# Reading a Helical Surface: A Nanobody Against a Cro/Cl Family Regulator

The target is a Cro/Cl family transcriptional regulator from Gammaproteobacteria, possibly a single domain of it. Such proteins typically bind DNA through a helix-turn-helix fold.

Target sequence: MSPIEVAVKAVGSQAALARELGVSAPFVSQMVSGVKNVPPGLCRAIEALTGGEVTAEQLRPDVFERVATESAA

The binder is a nanobody, a single antibody domain that reaches its target mainly through three loops, CDR1, CDR2 and CDR3. Its residues are numbered sequentially along the chain, not by an antibody scheme.

Starting nanobody: QVQLVESGGGLVQAGGSLRLSCAASGSVEGLRLIGWYRQAPGKQRDFLAVIFSDGRIKYADSVKGRFTISRDNAKNTAYLQMNSLKVEDTAVYYCAAFLKGSPVGFYWGQGTQVTVSS

The predicted pose of the binder on its target:
């Protein structure tokens, strides 16, 4: 089960996740199917929405592992 | 735009308690959640607790029973009460917020240092 699928379960549904994030339901469906990556700017919001059940590092390891120790500009 | 300002960090003995505050200001109307993360040197930034605009609360398993998040809506301020502190809790603690519909999405405060000594 992918991290985004776990996040959908934790929030309740794709529609619920879309409402919480302020994005369209089709966009959530595309993230779940793998057609689109989770945008880096949404990863921490998804993490918080799931109570840490899913982490930003799990959603986009290519973004967060590479910059995990960098200072914010 | 929203600004988050943390306060209440400092040095505390193991077993002690500390209360952090996060004041949110600016364009707060889209605020969907406010919460806390922490980052120890050389580690990733870890989720701790969140309180949603509808009153729901979630905690990371690592802090359940020791940390309590609360909110004063009249002041747009969130609080993190940290009890039974351990040396492992030493970190910079960040307030965080998510505004629905914002291009930035997720906002961070400047961080406040918490140091737990044994």
């Amino acid at each position: 089960m992918s991290p985004i699928e776990v996040a959908v379960k934790a929030v309740g549904s794709q529609a619920a996740l879309a409402r919480e994030l302020g994005v369209s339901a089709p966009f959530v469906s595309q993230m779940v199917s793998g057609v689109k990556n989770v945008p880096p700017g949404l990863c921490r919001a998804i993490e918080a929405l799931t109570g840490g059940e899913v982490t930003a590092e799990q959603l986009r390891p290519d973004v967060f592992e590479r910059v995990a120790t960098e200072s914010a500009a | 735009q929203v600004q988050l300002v943390e306060s209440g960090g400092g040095l505390v003995q193991a077993g002690g308690s500390l209360r952090l505050s996060c004041a949110a200001s600016g364009s707060v109307e889209g605020l969907r959640l406010i919460g806390w993360y922490r980052q120890a040197p050389g580690k990733q930034r870890d989720f701790l607790a969140v309180i949603f605009s509808d009153g729901r609360i979630k905690y990371a398993d690592s802090v359940k029973g020791r940390f309590t998040i609360s909110r004063d809506n009249a002041k747009n301020t969130a609080y993190l009460q940290m009890n039974s502190l351990k040396v492992e809790d030493t970190a910079v603690y960040y307030c965080a917020a998510f505004l629905k519909g914002s291009p930035v999405g997720f906002y961070w405060g400047q961080g406040t240092q918490v140091t737990v000594s044994s």

Nothing here was measured in a laboratory: the structures are computed, and each swap's effect was called from a structure prediction model's own judgment of the interface. Whether any of these designs really binds is unknown.

The site is mostly helical. Target residues L21, L42, A45, A48 and L49 offer nonpolar surface, E20, E47 and E57 bring negative charge, and G22, G51 and G52 lie in loops. In the starting model, binder residues L33 (CDR1), V50 and F52 (CDR2), and F98 and F106 (CDR3) cover the nonpolar part. Binder R56 forms a salt bridge with target E20, while binder K58 and K100 hydrogen-bond to the target's backbone. Framework residues Y37, Q44, R45, F47 and W108 add contacts along one side.

## 1. L33T/F106I

The first candidate changed two nonpolar residues. L33, in CDR1, packed on target A48 and L49; F106, in CDR3, packed on R44 and A45. Threonine is smaller and more polar than leucine, and isoleucine lacks phenylalanine's ring.

Should the binder carry L33T/F106I, its predicted affinity for the target will fall far, so the starting design stayed in place. T33 hydrogen-bonded to E20 and kept L49, but I106 made only slight contact with A48, and the whole binder sat differently. Lost nonpolar contact is a likely factor, though the pair cannot be separated.

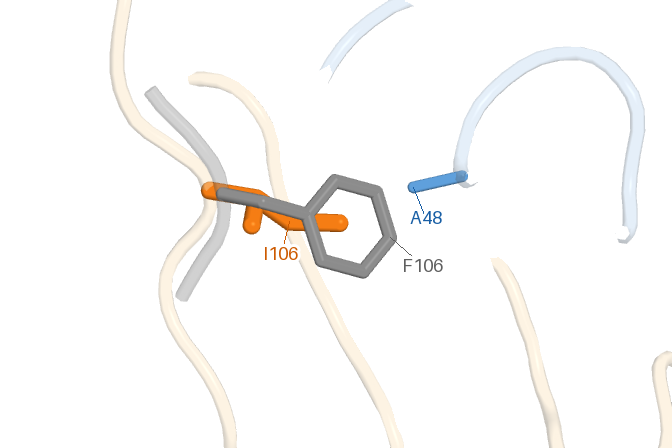
Close-up of F106I, with the old side chain gray, the new one orange and target residue A48 blue; the old binder is laid onto the new pose. In every panel, a dashed line is a polar contact in that particular model; some don't hold up in repeat predictions, and the text doesn't count them.

## 2. F98R

F98, in CDR3, rested against target L21 and A45. This swap replaced its aromatic ring with a long, positively charged chain.

F98R against the best design so far: predicted worse, and not kept. R98 hydrogen-bonded to the backbone of L21 but no longer packed on the nonpolar residues. Binder R32 and Q44 gained backbone hydrogen bonds, to R19 and F64, while K58 and K100 lost theirs and L33 lost A48. Charge probably suits this greasy patch poorly.

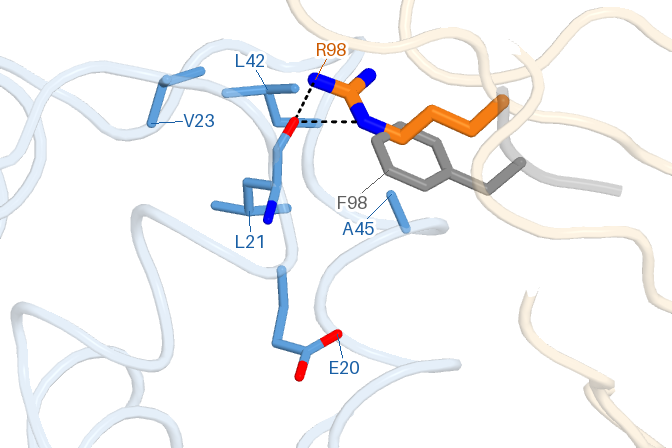
Close-up of F98R, with target residues E20, L21, V23, L42 and A45 drawn.

## 3. V50W/F52I

Both swaps fell in CDR2, where V50 packed on target A48 and F52 on L49. One side chain grew much larger, while the other became smaller and lost its ring.

For the V50W/F52I variant, the interface with the target is predicted to bind much worse, and the starting design remained the reference. The model gave no dependable placement, so new contacts cannot be read. Tryptophan's bulk beside A48 may be a problem, but this candidate alone cannot say which swap did the harm.

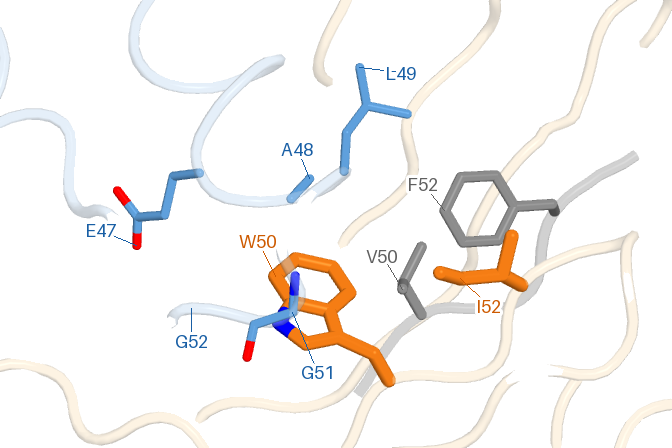
Close-up of V50W and F52I, with target residues E47, A48, L49, G51 and G52 drawn.

## 4. V50D/R56F

This candidate returned to CDR2. V50 again started from its contact with A48, and R56 from its salt bridge with E20. Aspartate put a negative charge at the first position; phenylalanine removed the positive charge at the second.

Modeling suggested that, upon V50D/R56F, the binder lost much of its affinity for the target, and neither swap was carried forward. No trustworthy pose emerged to show new contacts. The old contacts suggest two plausible costs, a charge placed against a nonpolar residue and a broken salt bridge, without showing how much each mattered.

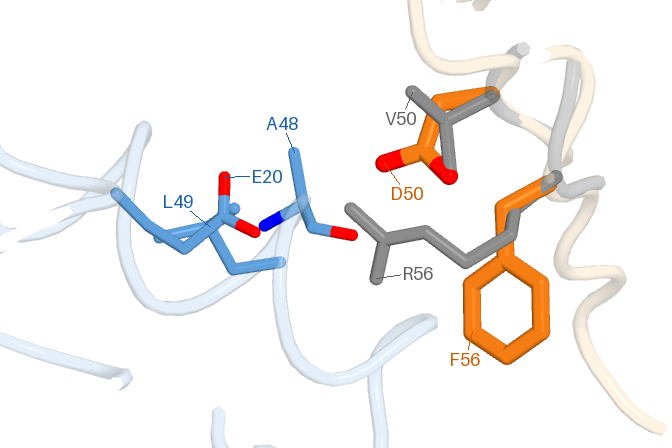
Close-up of V50D and R56F, with target residues E20, A48 and L49 drawn and the variant laid onto the earlier design's pose.

## 5. K58E/F98I

K58, in CDR2, hydrogen-bonded to the backbone of target L49 and packed on G51. F98 packed on L21 and A45. The first swap reversed a charge; the second kept a nonpolar side chain but removed its ring.

On this prediction, K58E/F98I would make binding much weaker, so the best design so far was unchanged. The binder's position could not be modelled with confidence. A negative charge at 58 may be unwelcome on a surface rich in glutamates, but F98I could have contributed as well.

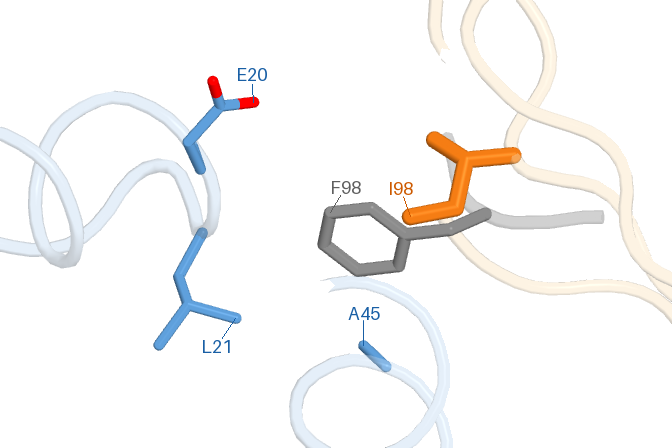
Close-up of F98I, with target residues E20, L21 and A45 drawn and the variant laid onto the earlier design's pose.

## 6. K58Q

Here position 58 changed alone. Lysine, with its hydrogen bond to the backbone of L49 and its packing on G51, gave way to glutamine, which is polar but uncharged.

With K58Q applied, binding to the target is presumably reduced, and lysine stayed. Q58 still packed on G51 but lost the hydrogen bond to L49. Elsewhere, R32 gained a hydrogen bond to the backbone of R19 and F98 reached L42, while K100 lost its own bond to R19 and binder D54 came near E20, a like charge. The shorter, neutral side chain probably replaces lysine only in part.

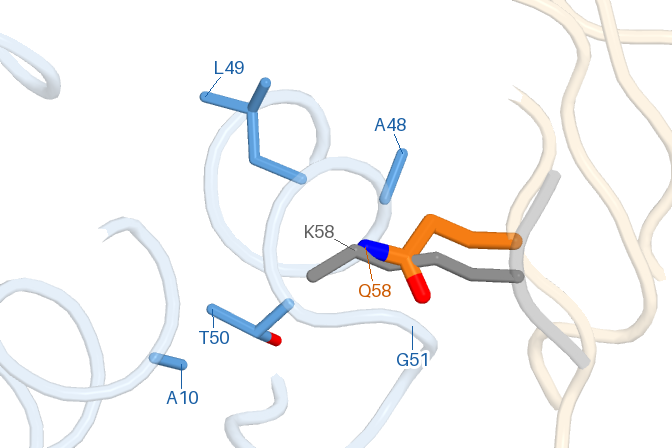
Close-up of K58Q, with target residues A10, A48, L49, T50 and G51 drawn.

## 7. E29A/K100H

E29, in CDR1, had no steady contact with the target. K100, in CDR3, hydrogen-bonded to the backbone of R19 and packed on G22. Alanine removed a negative charge, and histidine exchanged a flexible chain for a compact ring.

Should the binder carry E29A/K100H, its predicted affinity for the target will rise. Both swaps were carried forward. A29 still touched nothing steadily, whereas H100 hydrogen-bonded to the backbone of E20 and G22 and packed on E20, L21 and G22. These wider contacts make histidine a plausible source of the gain, but E29A was never tested apart from it.

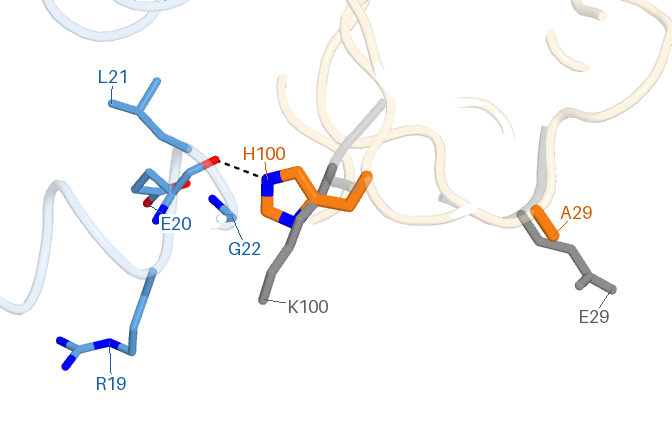
Close-up of K100H and E29A, with target residues R19, E20, L21 and G22 drawn.

## 8. R32H/L33I

Two neighbors in CDR1 changed. In the new best design, R32 made a salt bridge with target E20, and L33 packed on A48. Histidine is shorter than arginine, while isoleucine is a nonpolar branched relative of leucine.

R32H/L33I against the best design so far: predicted far worse, so R32 and L33 stayed. H32 hydrogen-bonded to E20 and packed on it, and I33 moved to L49. At the same time, H100 lost its backbone hydrogen bond to E20 and its packing on E20 and L21. That loss may explain part of the drop, though which swap caused it is unclear.

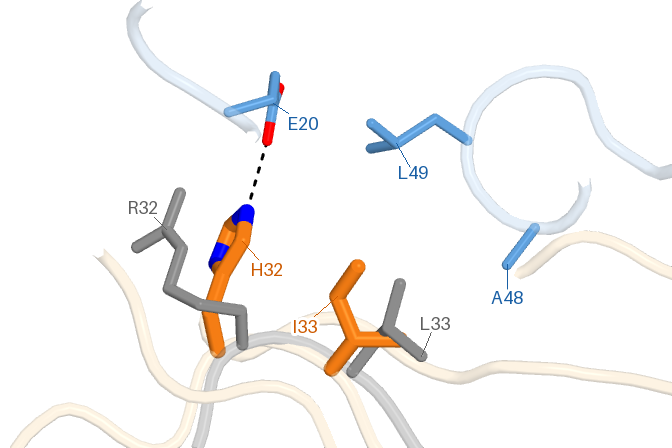
Close-up of L33I and R32H, with target residues E20, A48 and L49 drawn.

## 9. F106Y

F106 packed on target R44 and A45. Tyrosine keeps the aromatic ring and adds one hydroxyl group, making this a small, isolated change.

For the F106Y variant, the interface with the target is predicted to bind much worse, and phenylalanine was retained. Y106 still packed on R44 and A45. The losses lay elsewhere: L33 gave up A48, and H100 gave up L21 and its hydrogen bond to the backbone of G22. The added polar group probably fits poorly here, disturbing neighbors more than the direct contact.

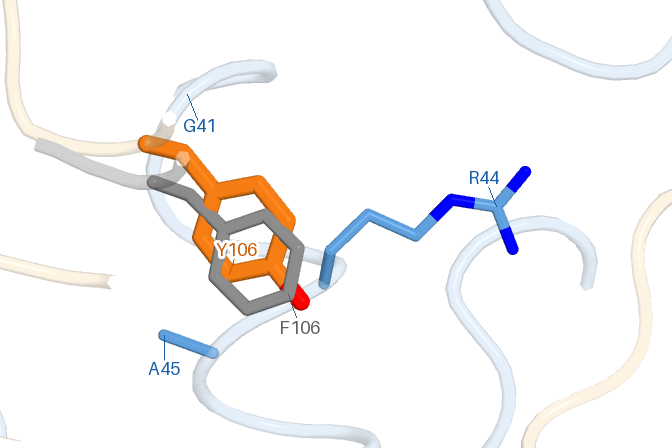
Close-up of F106Y, with target residues G41, R44 and A45 drawn.

## 10. F98P/F106G

Both CDR3 phenylalanines changed together. F98 lay against L21 and A45, F106 against R44 and A45. Proline is small and rigid, and glycine has no side chain to pack.

Modeling suggested that, upon F98P/F106G, the binder lost much of its affinity for the target; the best design so far kept both rings. The placement was too uncertain to yield new contacts. Loss of two large nonpolar side chains is a reasonable explanation, but their separate shares are unknown.

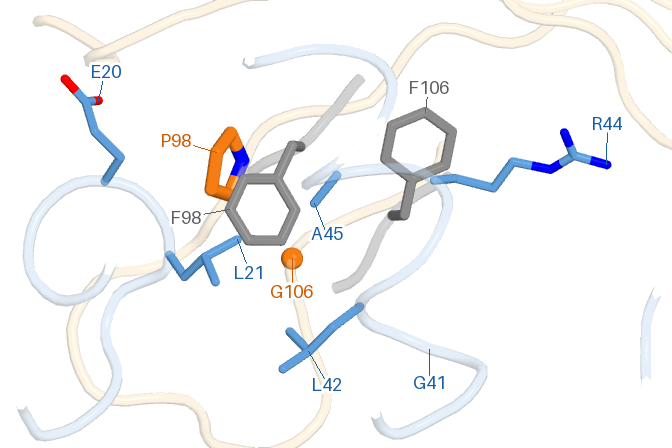
Close-up of F98P and F106G, with target residues E20, L21, G41, L42, R44 and A45 drawn.

## 11. A29S

A29, the alanine carried forward in CDR1, had no steady contact with the target. Serine is nearly the same size but polar.

On this prediction, A29S would make binding no different, and alanine was kept. S29 also touched nothing steadily, which fits a position where a small polar group neither helps nor hurts. The result does not show what replacing the original glutamate had done.

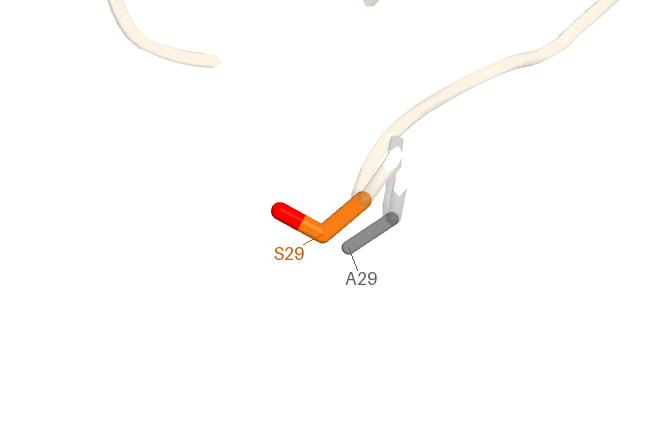
Close-up of A29S, where no target residue is close enough to be drawn.

## 12. R32Y/V104L

R32 held its salt bridge with E20, while V104, in CDR3, had no steady target contact. Tyrosine offered a ring and a hydroxyl in place of a charge; leucine was a slightly larger nonpolar residue than valine.

With R32Y/V104L applied, binding to the target is presumably enhanced, and both swaps joined the best design so far. Y32 hydrogen-bonded to E20 and packed on it, L104 just brushed L21, and Y37 lost its hydrogen bond to E47. Tyrosine can pair polar and packing contact, but the contacts do not settle why this outdid a salt bridge, or what V104L added.

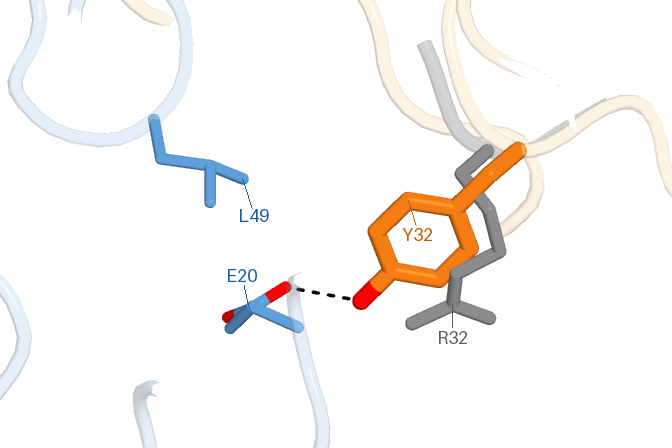
Close-up of R32Y, with target residues E20 and L49 drawn.

## 13. P103G/F106T

P103, in CDR3, had no steady target contact, while F106 still packed on R44 and A45. Glycine makes a loop more flexible, and threonine is small and partly polar.

Should the binder carry P103G/F106T, its predicted affinity for the target will fall far. Neither swap was kept. T106 made only marginal contact with G41 and R44, and H100 lost L21. L33 traded A48 for L49, K58 traded its hydrogen bond to L49's backbone for packing on that residue, and Y37 regained its bond to E47. The missing ring is a likely cause, with a possible contribution from P103G.

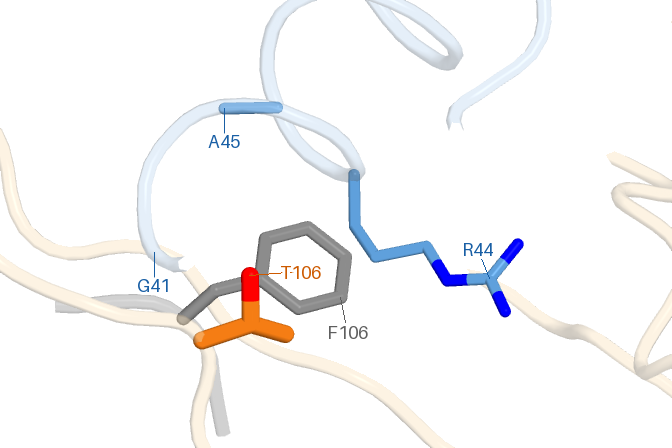
Close-up of F106T, with target residues G41, R44 and A45 drawn.

## 14. F52W/R56F

In CDR2, F52 packed on L49 and R56 made its salt bridge with E20. The candidate enlarged the first ring and replaced the second side chain's charge with a ring.

F52W/R56F against the best design so far: predicted far worse, so both original residues remained. No reliable pose was available for reading contacts. Losing the positive charge opposite E20 is a plausible cost, but tryptophan's extra size may also have mattered.

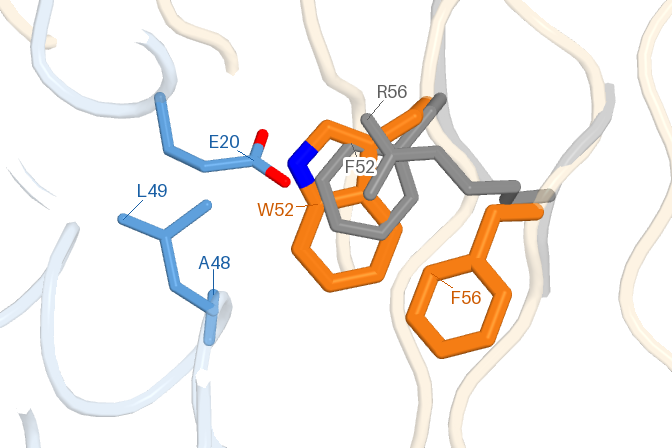
Close-up of F52W and R56F, with target residues E20, A48 and L49 drawn and the variant laid onto the earlier design's pose.

## 15. Y32P/Y59H

Y32 both hydrogen-bonded to and packed on E20. Y59, in CDR2, only grazed G51. Proline removed the first ring and hydroxyl, and histidine supplied a smaller ring at the second position.

For the Y32P/Y59H variant, the interface with the target is predicted to bind much worse, and both tyrosines stayed. P32 had no steady target contact, while H59 grazed G51 as before. L33 gained L49 and Y37 regained its hydrogen bond to E47, without rescuing the prediction. The lost contact with E20 is the clearest candidate cause, though the swaps were not separated.

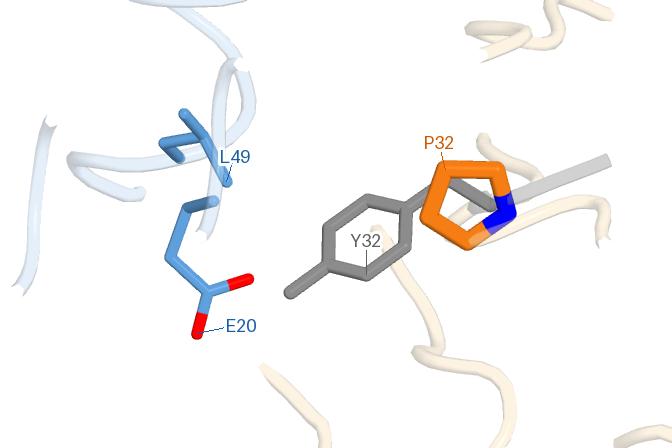
Close-up of Y32P, with target residues E20 and L49 drawn.

## 16. F98V/F106R

By now F98 packed on L21, L42 and A45, and F106 on R44 and A45. Valine is a smaller nonpolar residue; arginine brings length and positive charge.

Modeling suggested that, upon F98V/F106R, the binder lost much of its affinity for the target, so the phenylalanines were kept. The pose shifted: V98 packed on A48, while R106 packed there too and formed salt bridges with E47 and E70. New charge pairing apparently did not make up for the lost aromatic packing, although two swaps and a changed pose blur the cause.

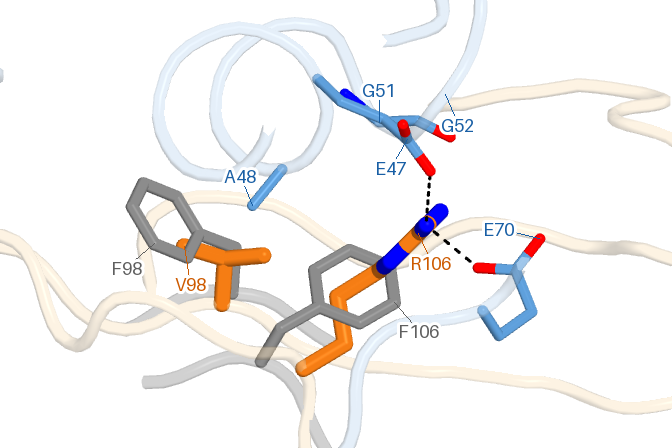
Close-up of F106R and F98V, with target residues E47, A48, G51, G52 and E70 drawn and the old binder laid onto the new pose.

## 17. F52I

F52 packed on L49. Isoleucine, met earlier beside V50W, now came alone, trading the ring for a smaller branched side chain.

On this prediction, F52I would make binding stronger, and it became part of the best design so far. I52 still packed on L49. L33 moved from A48 to A45 and L49, K58 added packing on L49, and F47 lost G52. A compact nonpolar side chain probably suits this spot while leaving its neighbors room to settle. The result also casts more suspicion on V50W in the earlier pair, though the background had changed since then.

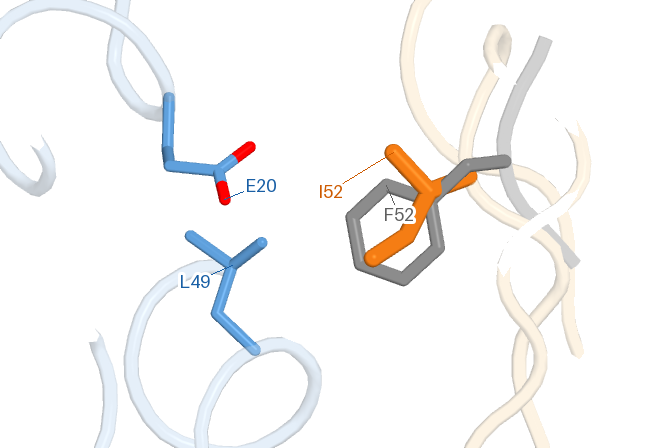
Close-up of F52I, with target residues E20 and L49 drawn.

## 18. Y32L

Y32 hydrogen-bonded to E20 and packed on it. Leucine kept some nonpolar bulk but removed the ring and hydroxyl.

With Y32L applied, binding to the target is presumably much reduced, and tyrosine stayed. L32 made only light contact with E20, L21 and G22. K58 lost both its hydrogen bond to the backbone of L49 and its packing there, and H100 lost its hydrogen bond to the backbone of E20. A purely nonpolar side chain probably cannot replace tyrosine's polar contact with the glutamate.

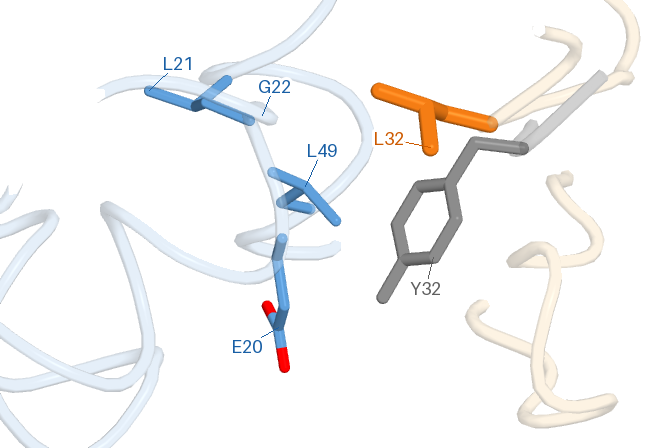
Close-up of Y32L, with target residues E20, L21, G22 and L49 drawn.

## The best design overall

The best design came from F52I and carries five swaps relative to the start: E29A, R32Y, F52I, K100H and V104L. It is predicted to bind far better than the starting nanobody, with a confidently modelled interface.

Final nanobody: QVQLVESGGGLVQAGGSLRLSCAASGSVAGLYLIGWYRQAPGKQRDFLAVIISDGRIKYADSVKGRFTISRDNAKNTAYLQMNSLKVEDTAVYYCAAFLHGSPLGFYWGQGTQVTVSS

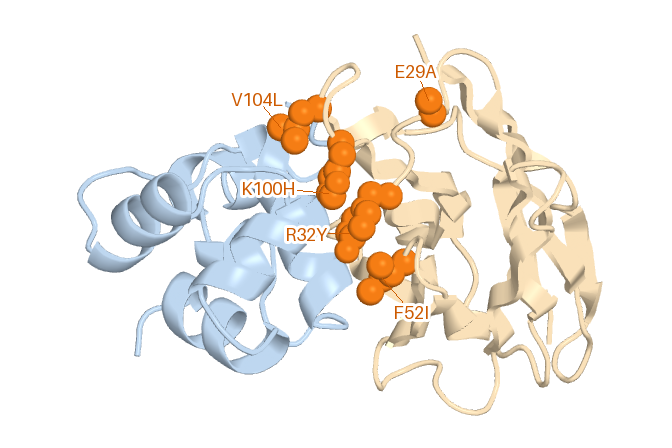
The whole final complex, with the target pale blue, the binder pale orange and the side chains that differ from the start shown as orange spheres.

## What this target wants from a binder

The predictions favor nonpolar side chains over the patch formed by target L21, L42, A45, A48 and L49. F106 is the strictest position: tyrosine alone was predicted to be far worse, and every pair that replaced this phenylalanine also fell far. F98 likewise looks best left aromatic. Arginine alone weakened the prediction, while isoleucine, proline and valine appeared only in losing pairs. At position 52, compact isoleucine was favored over phenylalanine. L33 and V50 are probably best kept nonpolar and close to their present size, but their replacements were never tested alone.

Around target E20, the predictions favor a side chain at 32 that can both hydrogen-bond and pack, as tyrosine does; leucine did poorly. R56 supplies a matching positive charge, and both pairs that removed it fell far, though neither isolates the effect. K58 is better supported, since even neutral glutamine was predicted to be worse. Histidine at 100 makes broad contact with E20, L21 and G22, but its benefit remains tied to E29A, just as tyrosine's arrival at 32 remains tied to V104L.

What to avoid, then, is charge in the nonpolar patch, loss of the CDR3 rings, and loss of the polar partners facing E20 and the backbone of L49. A new hydrogen bond or salt bridge is not enough by itself: several candidates gained one and were still predicted to bind worse. Position 29 tolerates either alanine or serine. The framework contacts from Y37, Q44, R45, F47 and W108 persist in the final model, but none was varied, so their importance remains open.